# Tuning a minibinder against molluscan Protein C10

The target was Protein C10 from a mollusc, possibly a single domain of it. Its site was largely helical, with exposed hydrophobic side chains bordered by polar and charged ones and by a loop near the C-terminus. All structures and outcomes here are computational predictions, untested by experiment.

Target sequence: MAAPLQHFSLQDCKNALSDVLDALKEGENFQRLEEAKISAGNDMLRTMQIVFPVATNIQMTVIERYGFPPDGEGIIRFTQAVKMYEKQDEEIQQLNHALKTLLIPSVTVVPSGPEQHNGS

Starting binder, 87 residues: SLSEKMSEEERERILRMFREAMDQLKREYVKNGGKDREKYLKIFNDFLRELKYYLASADEDVDEEEVDEEADEYRDEFEDFIDKVLN

Predicted starting complex, target first:
């Protein structure tokens, strides 16, 4: 009867992680996130002030569908469940790694446009 | 282990980003003439809240007590700074 075992299964964990990743990479939530990144530019203060809360909010909204409160306690409980399941499942490890890569910015080479890119 | 090593690198990256943002916020407060103390404290407390979420994501073991102690140290540092500007 434990909530994570009955109401948040290993398969739910895969689905939730996939849904969070999709939300961060596409659709209206991705657009909100990209607009926040553009607004912040290279300014770390603005990044923490604007980008991080948008990313956190997207995560909260998605995991709410899986029964987690849409707030900081929900994120912490979701993270704990993910860490529990990733010890048992390589796909969850890979999904969680991808999520952390999106959530935790790193120094990256600025992408160059393709030579023949003419707008699309 | 390799997983623990990666988590510690992610944790260190998060802390470095947070410290850089905190230092920028201090500089902006000084540039603003030390005005709007409550606004800057709110911005900082929001940073601490986000820091906790990101650290939980990076740590192999989510230790809320250790995270809270680190946050309290940062809060004390920032409040000391705020109180000393133009005082």
């Amino acid at each position: 009867m434990a909530a994570p075992l009955q109401h948040f299964s290993l398969q739910d964990c895969k689905n939730a992680l996939s849904d969070v990743l999709d939300a961060l990479k596409e659709g209206e939530n991705f657009q909100r996130l990209e607009e926040a990144k553009i607004s912040a530019g290279n300014d770390m203060l603005r990044t923490m002030q604007i980008v991080f809360p948008v990313a956190t909010n997207i995560q909260m909204t998605v995991i709410e569908r899986y029964g987690f409160p849409p707030d900081g306690e929900g994120i912490i409980r979701f993270t704990q469940a993910v860490k529990m399941y990733e010890k048992q499942d390589e796909e969850i490890q890979q999904l969680n790694h991808a999520l952390k890569t999106l959530l935790i910015p790193s120094v990256t080479v600025v992408p160059s446009g393709p030579e023949q890119h003419n707008g699309s | 282990s390799l997983s623990e090593k990666m988590s510690e690198e992610e944790r260190e990256r998060i802390l470095r980003m947070f410290r850089e943002a905190m230092d920028q916020l201090k500089r902006e407060y000084v540039k603003n003439g030390g005005k709007d103390r409550e606004k800057y404290l709110k911005i900082f407390n929001d940073f601490l809240r986000e820091l906790k979420y990101y650290l939980a994501s990076a740590d192999e073991d989510v230790d809320e007590e250790e995270v809270d102690e680190e946050a309290d140290e940062y809060r004390d540092e920032f409040e000391d700074f705020i109180d000393k500007v133009l005082n």

The binder's first two helices lay against the target's M44, L45, M48, F52 and I104, while the end of helix 2 and the following loop reached the target's K83. Each round mutated the parent, meaning the best design up to that point.

## Round 1: R13L

For the binder carrying R13L, association with the target was predicted to be less favorable than for the parent. R13, on helix 1, had only grazed the target's I104, P105 and S106. Leucine settled against S106, and the binder's E10 reached I104, but its E28 lost a salt bridge to the target's R46. A long, charged side chain may have suited this loop edge better.

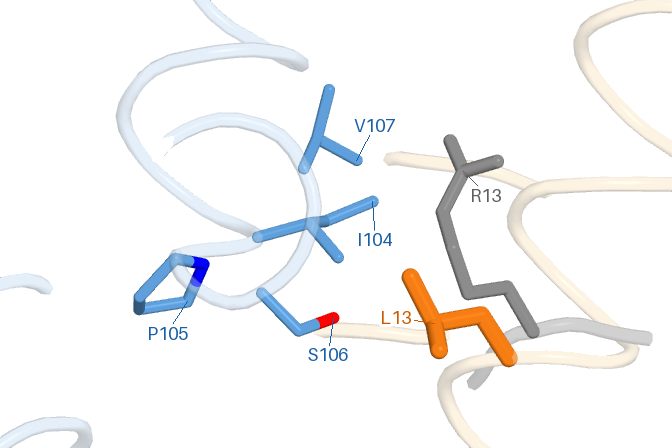
R13L beside target residues I104, P105, S106 and V107, with the old side chain gray, the new one orange and the target's residues blue. Here and below, any dashes link polar atoms that lie close in one sampled model; only those that persist from model to model count as bonds in the text.

## Round 2: E28D/Y54H

With E28D/Y54H, binding was expected to decrease. The shorter aspartate on helix 1 lost the salt bridge to the target's R46 and hardly reached L45. Histidine on helix 2 kept the target's F52 and I104 but gave up tyrosine's packing and backbone hydrogen bond with L103. The binder's Q24 also let go of the target's D43. Either mutation could have been responsible.

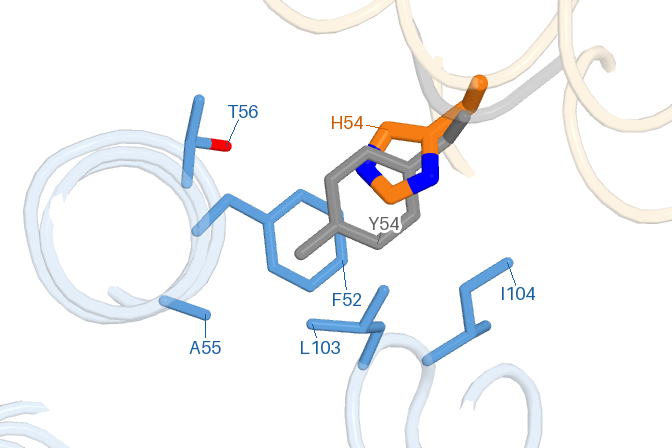
Y54H with target residues F52, A55, T56, L103 and I104.

## Round 3: I14V/L25R

Against the target, I14V/L25R made for a far worse predicted binder. On helix 1, I14 had rested against the target's I104, and L25 against L45. The variant could not be placed reliably, so its contacts were unknown. Shrinking one hydrophobic side chain and putting a charge in place of the other could each have hurt.

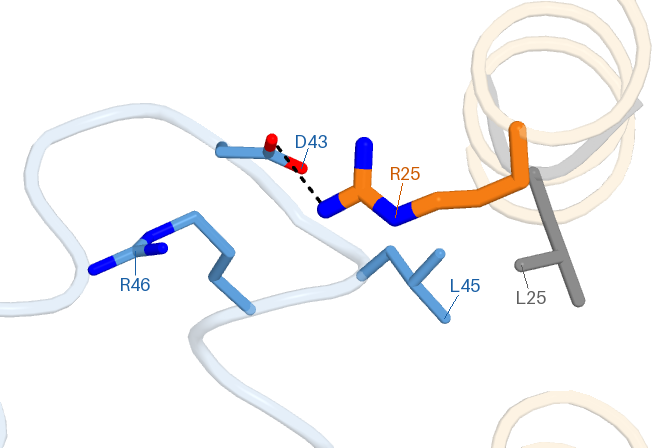
L25R with target residues D43, L45 and R46.

## Round 4: Q24R

With Q24R, predicted association was strongly disfavored relative to the parent, and no dependable binding arrangement emerged. Q24, on helix 1, had hydrogen-bonded to the target's D43 and to the backbone of M44 and L45. A glutamine amide can both donate and accept hydrogen bonds, whereas arginine's longer side chain only donates, so it probably could not reproduce that fit.

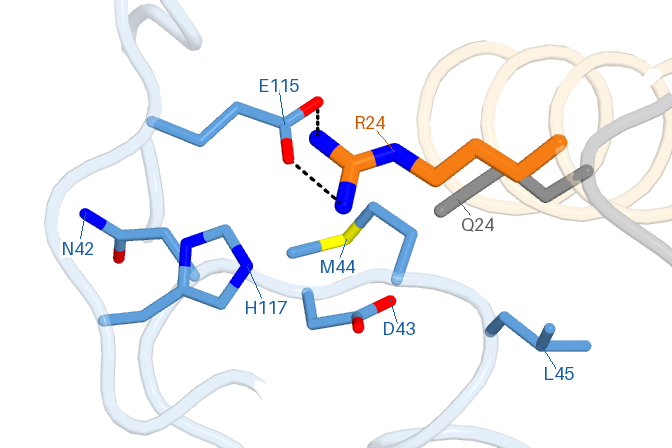
Q24R among target residues N42, D43, M44, L45, E115 and H117.

## Round 5: R13E

Once R13E was introduced, expected binding fell sharply, and the binder's position became uncertain. Arginine's light contact with the target's I104–S106 loop did not explain so large a drop. Since leucine had also fared worse, the positive charge may have mattered, perhaps by balancing the many glutamates of helix 1.

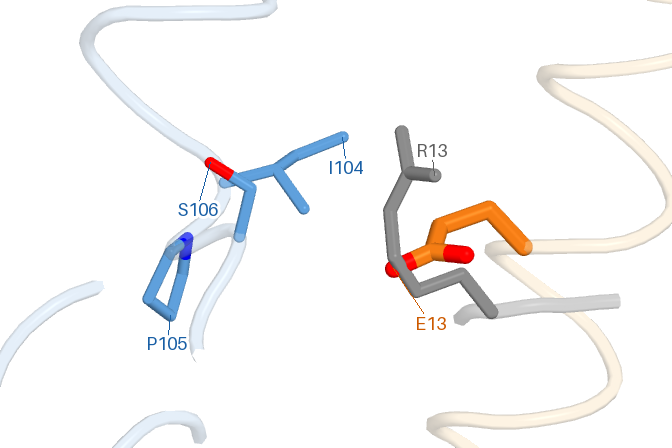
R13E with target residues I104, P105 and S106.

## Round 6: I14V/L25Y

I14V/L25Y gave a much poorer predicted binder, again without a trustworthy placement. Tyrosine may have been too bulky where L25 had met the target's L45. However, this round and round 3 shared I14V, which could have weakened contact with the target's I104, so neither drop could be assigned to position 25.

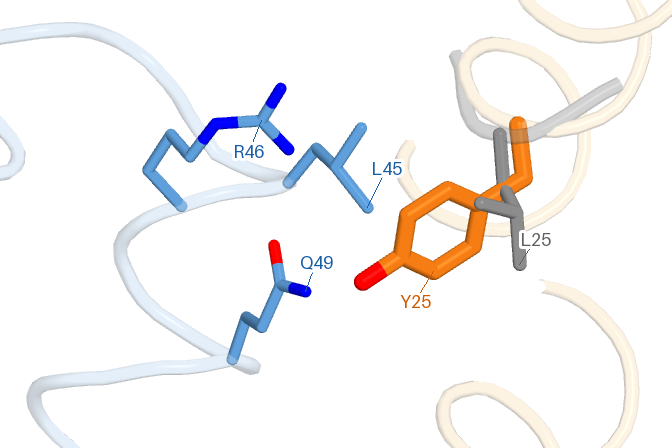
L25Y, overlaid on the parent's pose, with target residues L45, R46 and Q49.

## Round 7: I14L

For the binder carrying I14L, computed association was on par with the parent. Leucine contacted the target's F52 instead of I104. The binder's Y54 also left I104, which E10 picked up, and moved its hydrogen bond from the backbone of the target's L103 to that of F52. The E28 salt bridge disappeared. Gains and losses apparently balanced, and the parent was retained.

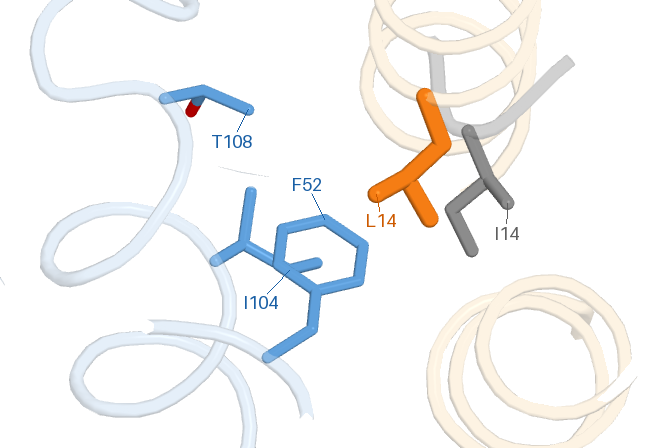
I14L with target residues F52, I104 and T108.

## Round 8: F47M

With F47M, binding was expected to increase, and this variant became the parent. On helix 2, phenylalanine had touched the target's L45, M48 and Q49. Methionine kept L45 and M48, and the binder's A21 now reached L45 too. A flexible hydrophobic chain may have let the helices seat better than a rigid ring did. The gain came despite losing the E28 salt bridge and Y54's hydrogen bond to the target's L103.

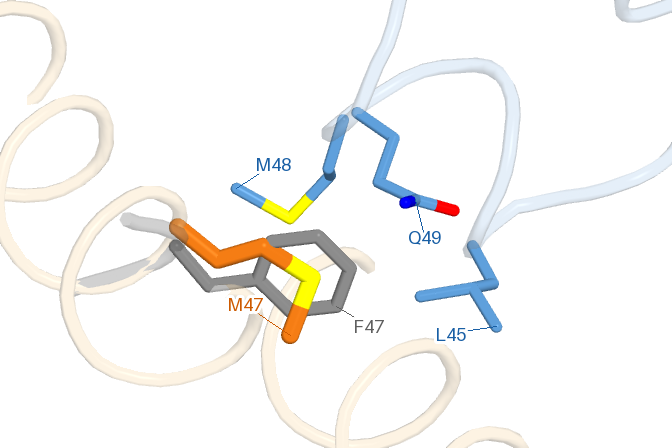
F47M with target residues L45, M48 and Q49.

## Round 9: L51A

Against the target, L51A left the predicted binder essentially unchanged and was not kept. L51, on helix 2, had no persistent target contact, and alanine only brushed the target's M48. A hydrogen bond from the binder's E64 to the target's Q80 vanished without evident cost.

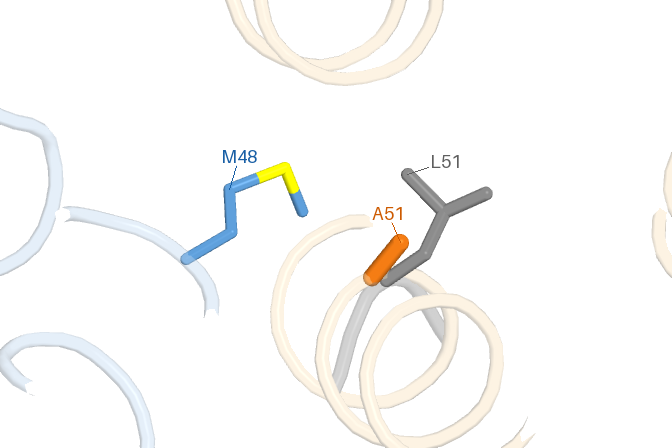
L51A near target residue M48.

## Round 10: M17I/E50D

For M17I/E50D, modelled association was less favorable than for the parent. Isoleucine on helix 1 retained the target's M44 and F52 and added M48 and V107, while the binder's F18 lost M48. On helix 2, E50 had lain against the target's F52 and P53 and hydrogen-bonded to T56; aspartate lost that bond and kept only glancing contacts. Its shorter reach was a plausible cause, though neither mutation was tested alone.

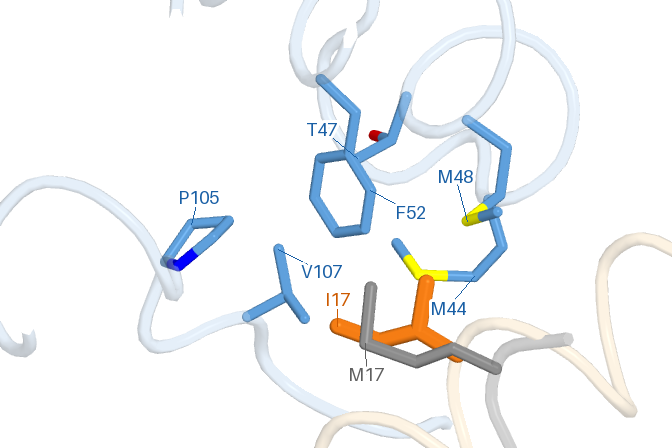
M17I with target residues M44, T47, M48, F52, P105 and V107.

## Round 11: E10L

Once E10L was added, expected binding rose, giving a new parent. E10, on helix 1, had formed a salt bridge with the target's K100. Leucine instead nestled against K100 and I104, plausibly because lysine's hydrocarbon stem and isoleucine together offer a greasy surface. The binder's E60 took over the K100 salt bridge and hydrogen-bonded to the target's N96, so the lysine still had a charged partner.

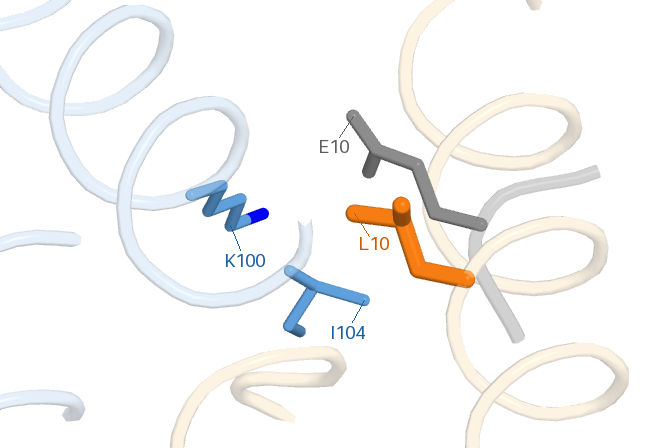
E10L with target residues K100 and I104.

## Round 12: A21G/Y53R

A21G/Y53R made for a worse predicted binder. A21, on helix 1, had fitted against the target's M44, L45 and M48; glycine, which lacks the methyl group and tends to destabilize helices, only skimmed M44 and L45. On helix 2, arginine kept tyrosine's contacts with the target's M60 and I75 but lost T56 and G72. Both changes reduced local packing, and their effects could not be separated.

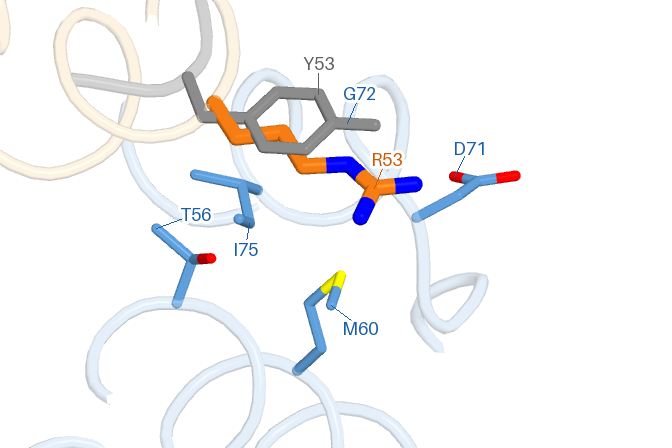
Y53R with target residues T56, M60, D71, G72 and I75.

## Round 13: E64Y

For the binder carrying E64Y, predicted association matched that of the parent, which stayed in place. Glutamate and tyrosine both leaned on the target's I76 from helix 3, suggesting that the ring added little. A new hydrogen bond between the binder's S7 and the target's K100 brought no clear benefit.

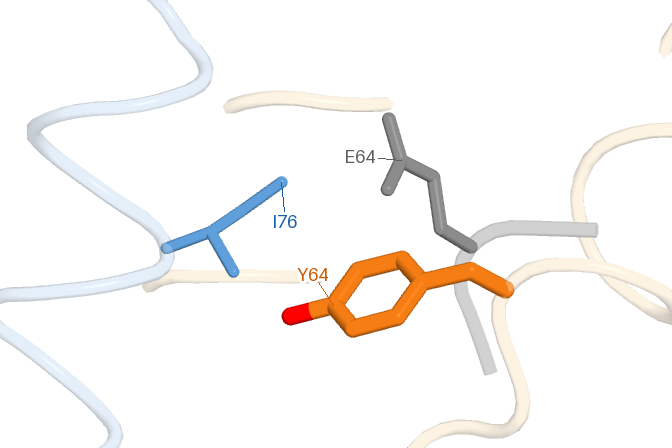
E64Y beside target residue I76.

## Round 14: Y54F

With Y54F, binding was expected to decline. Phenylalanine kept the target's F52 and L103, lost I104, and spread toward A55, T56 and V107. Removing the hydroxyl may have let the ring shift unfavorably, but tyrosine had shown no hydrogen bond to the target in this parent, so a broken bond was not the explanation. Wider contact did not mean a better design.

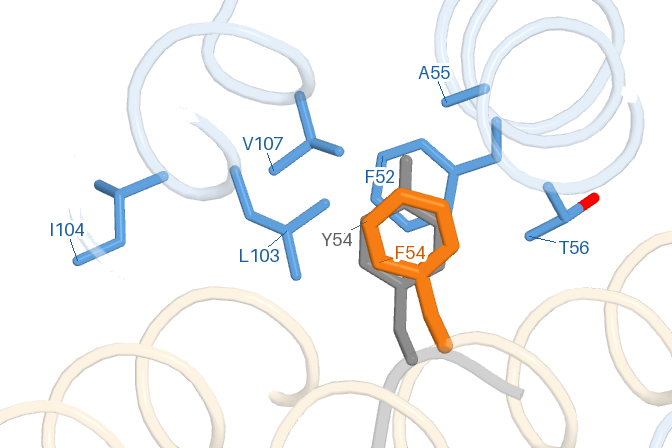
Y54F with target residues F52, A55, T56, L103, I104 and V107.

## Round 15: S3R/A56V

Against the target, S3R/A56V made for a better predicted binder, and both mutations were carried forward. On helix 1, S3 had made no lasting contact, whereas arginine reached the target's Q93 with a hydrogen bond. On helix 2, A56 had just skirted the target's I76 and T79; valine sat against T79, and its backbone hydrogen-bonded to K83. The binder's I14 and Y54 also gained a contact and a backbone hydrogen bond, respectively, with the target's F52. Longer reach, fuller packing or both may have helped.

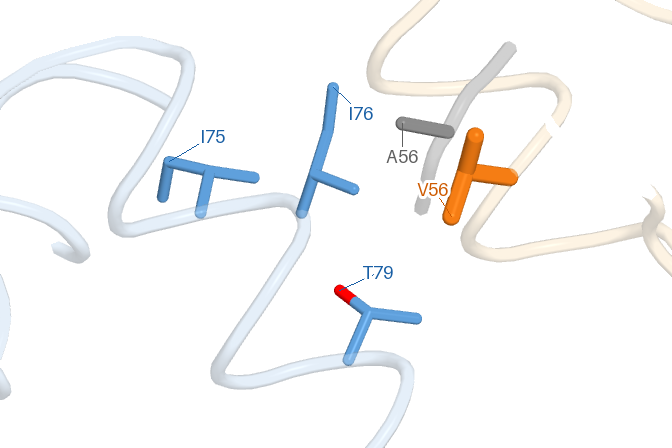
A56V with target residues I75, I76 and T79.

## Round 16: E20Q

With E20Q, computed association was level with the parent, and the mutation was not adopted. Both side chains lay against the target's M44 from helix 1. Their similar shape probably mattered more to this contact than their charge.

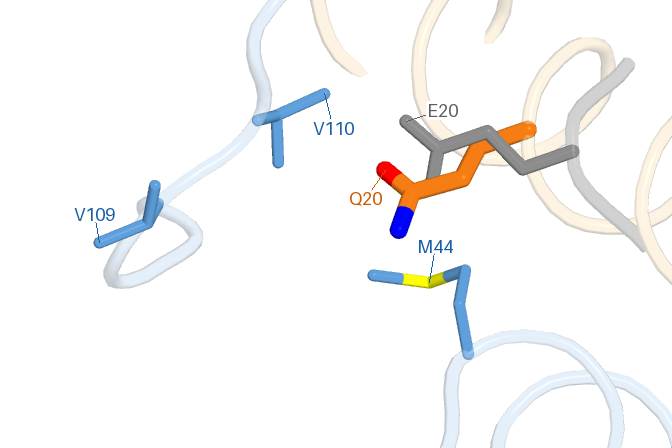
E20Q with target residues M44, V109 and V110.

## Round 17: Y54L

Once Y54L was introduced, binding was expected to stay about level, so the parent stood. Leucine still touched the target's F52 but lost the hydrogen bond to its backbone, along with L103 and I104. The binder's Y53 and V56 gained the target's I76, perhaps in compensation. The contacts did not clearly explain why leucine was tolerated when histidine and phenylalanine, in earlier parents, had appeared in worse designs.

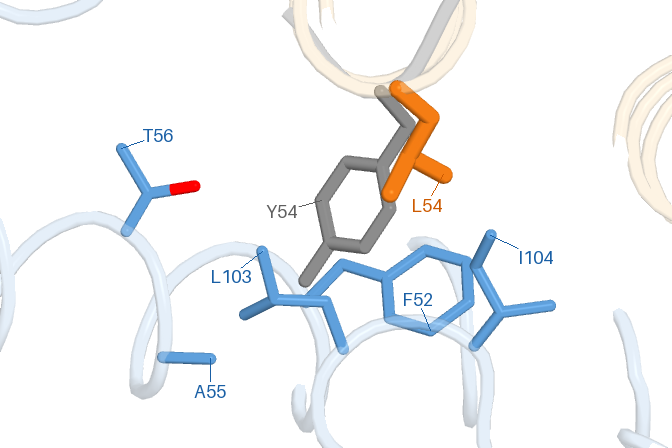
Y54L with target residues F52, A55, T56, L103 and I104.

## Round 18: E64R

E64R made for neither a better nor a worse predicted binder and was not kept. Arginine preserved contact with the target's I76 and added a salt bridge to E73. Exposed ion pairs compete with water, which may explain the lack of gain at a position that also accepted glutamate and tyrosine.

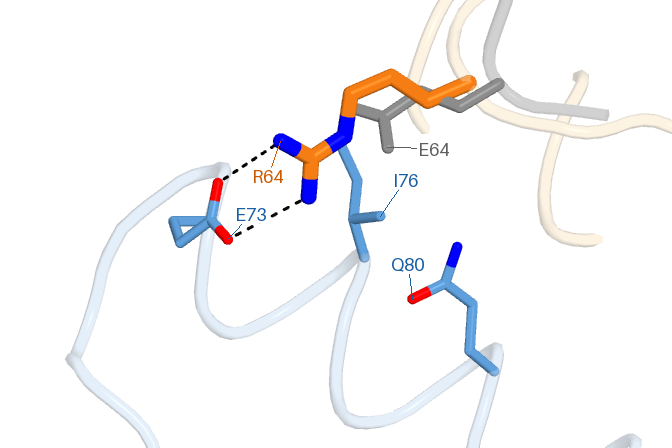
E64R with target residues E73, I76 and Q80.

## The final design

The best design came from round 15 and carried S3R/E10L/F47M/A56V. It was predicted to bind far better than the starting design, with a confidently modelled interface.

Final binder: SLREKMSEELRERILRMFREAMDQLKREYVKNGGKDREKYLKIFNDMLRELKYYLVSADEDVDEEEVDEEADEYRDEFEDFIDKVLN

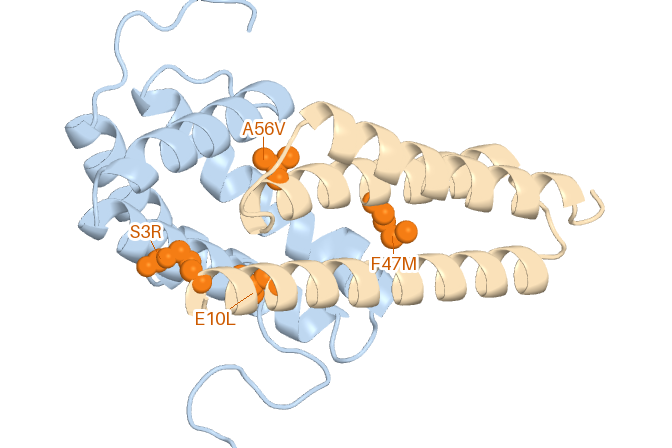
The final complex, with the target pale blue, the binder pale orange and the side chains that differ from the start as orange spheres.

## What this target wants from a binder

The predictions favored hydrophobic coverage of the target's M44, L45, M48, F52 and I104. On the binder, that meant flexible methionine at 47 and leucine at 10, supported by I14, M17, F18, A21 and L25. Position 14 also accepted leucine. Y53 covered the target's T56, G72 and I75, while position 54, against F52, did best with tyrosine or leucine.

Around this core, the predictions favored arginine at binder position 13 and glutamine at 24, the latter bonding to the target's D43 and nearby backbone. E50 reached the target's T56, and R3 and V56, beneficial as a pair, extended the interface to its Q93, T79 and K83. Binder positions 20, 51 and 64 tolerated the substitutions tried.

The mutations to avoid, by these predictions, were above all R13E, Q24R and I14V combined with L25R or L25Y, followed by R13L and Y54F. E28D/Y54H, M17I/E50D and A21G/Y53R were also disfavored, though only tested as pairs. Overall, the predictions favored side chains that fitted the hydrophobic surface and preserved its polar anchors over those that merely added contacts.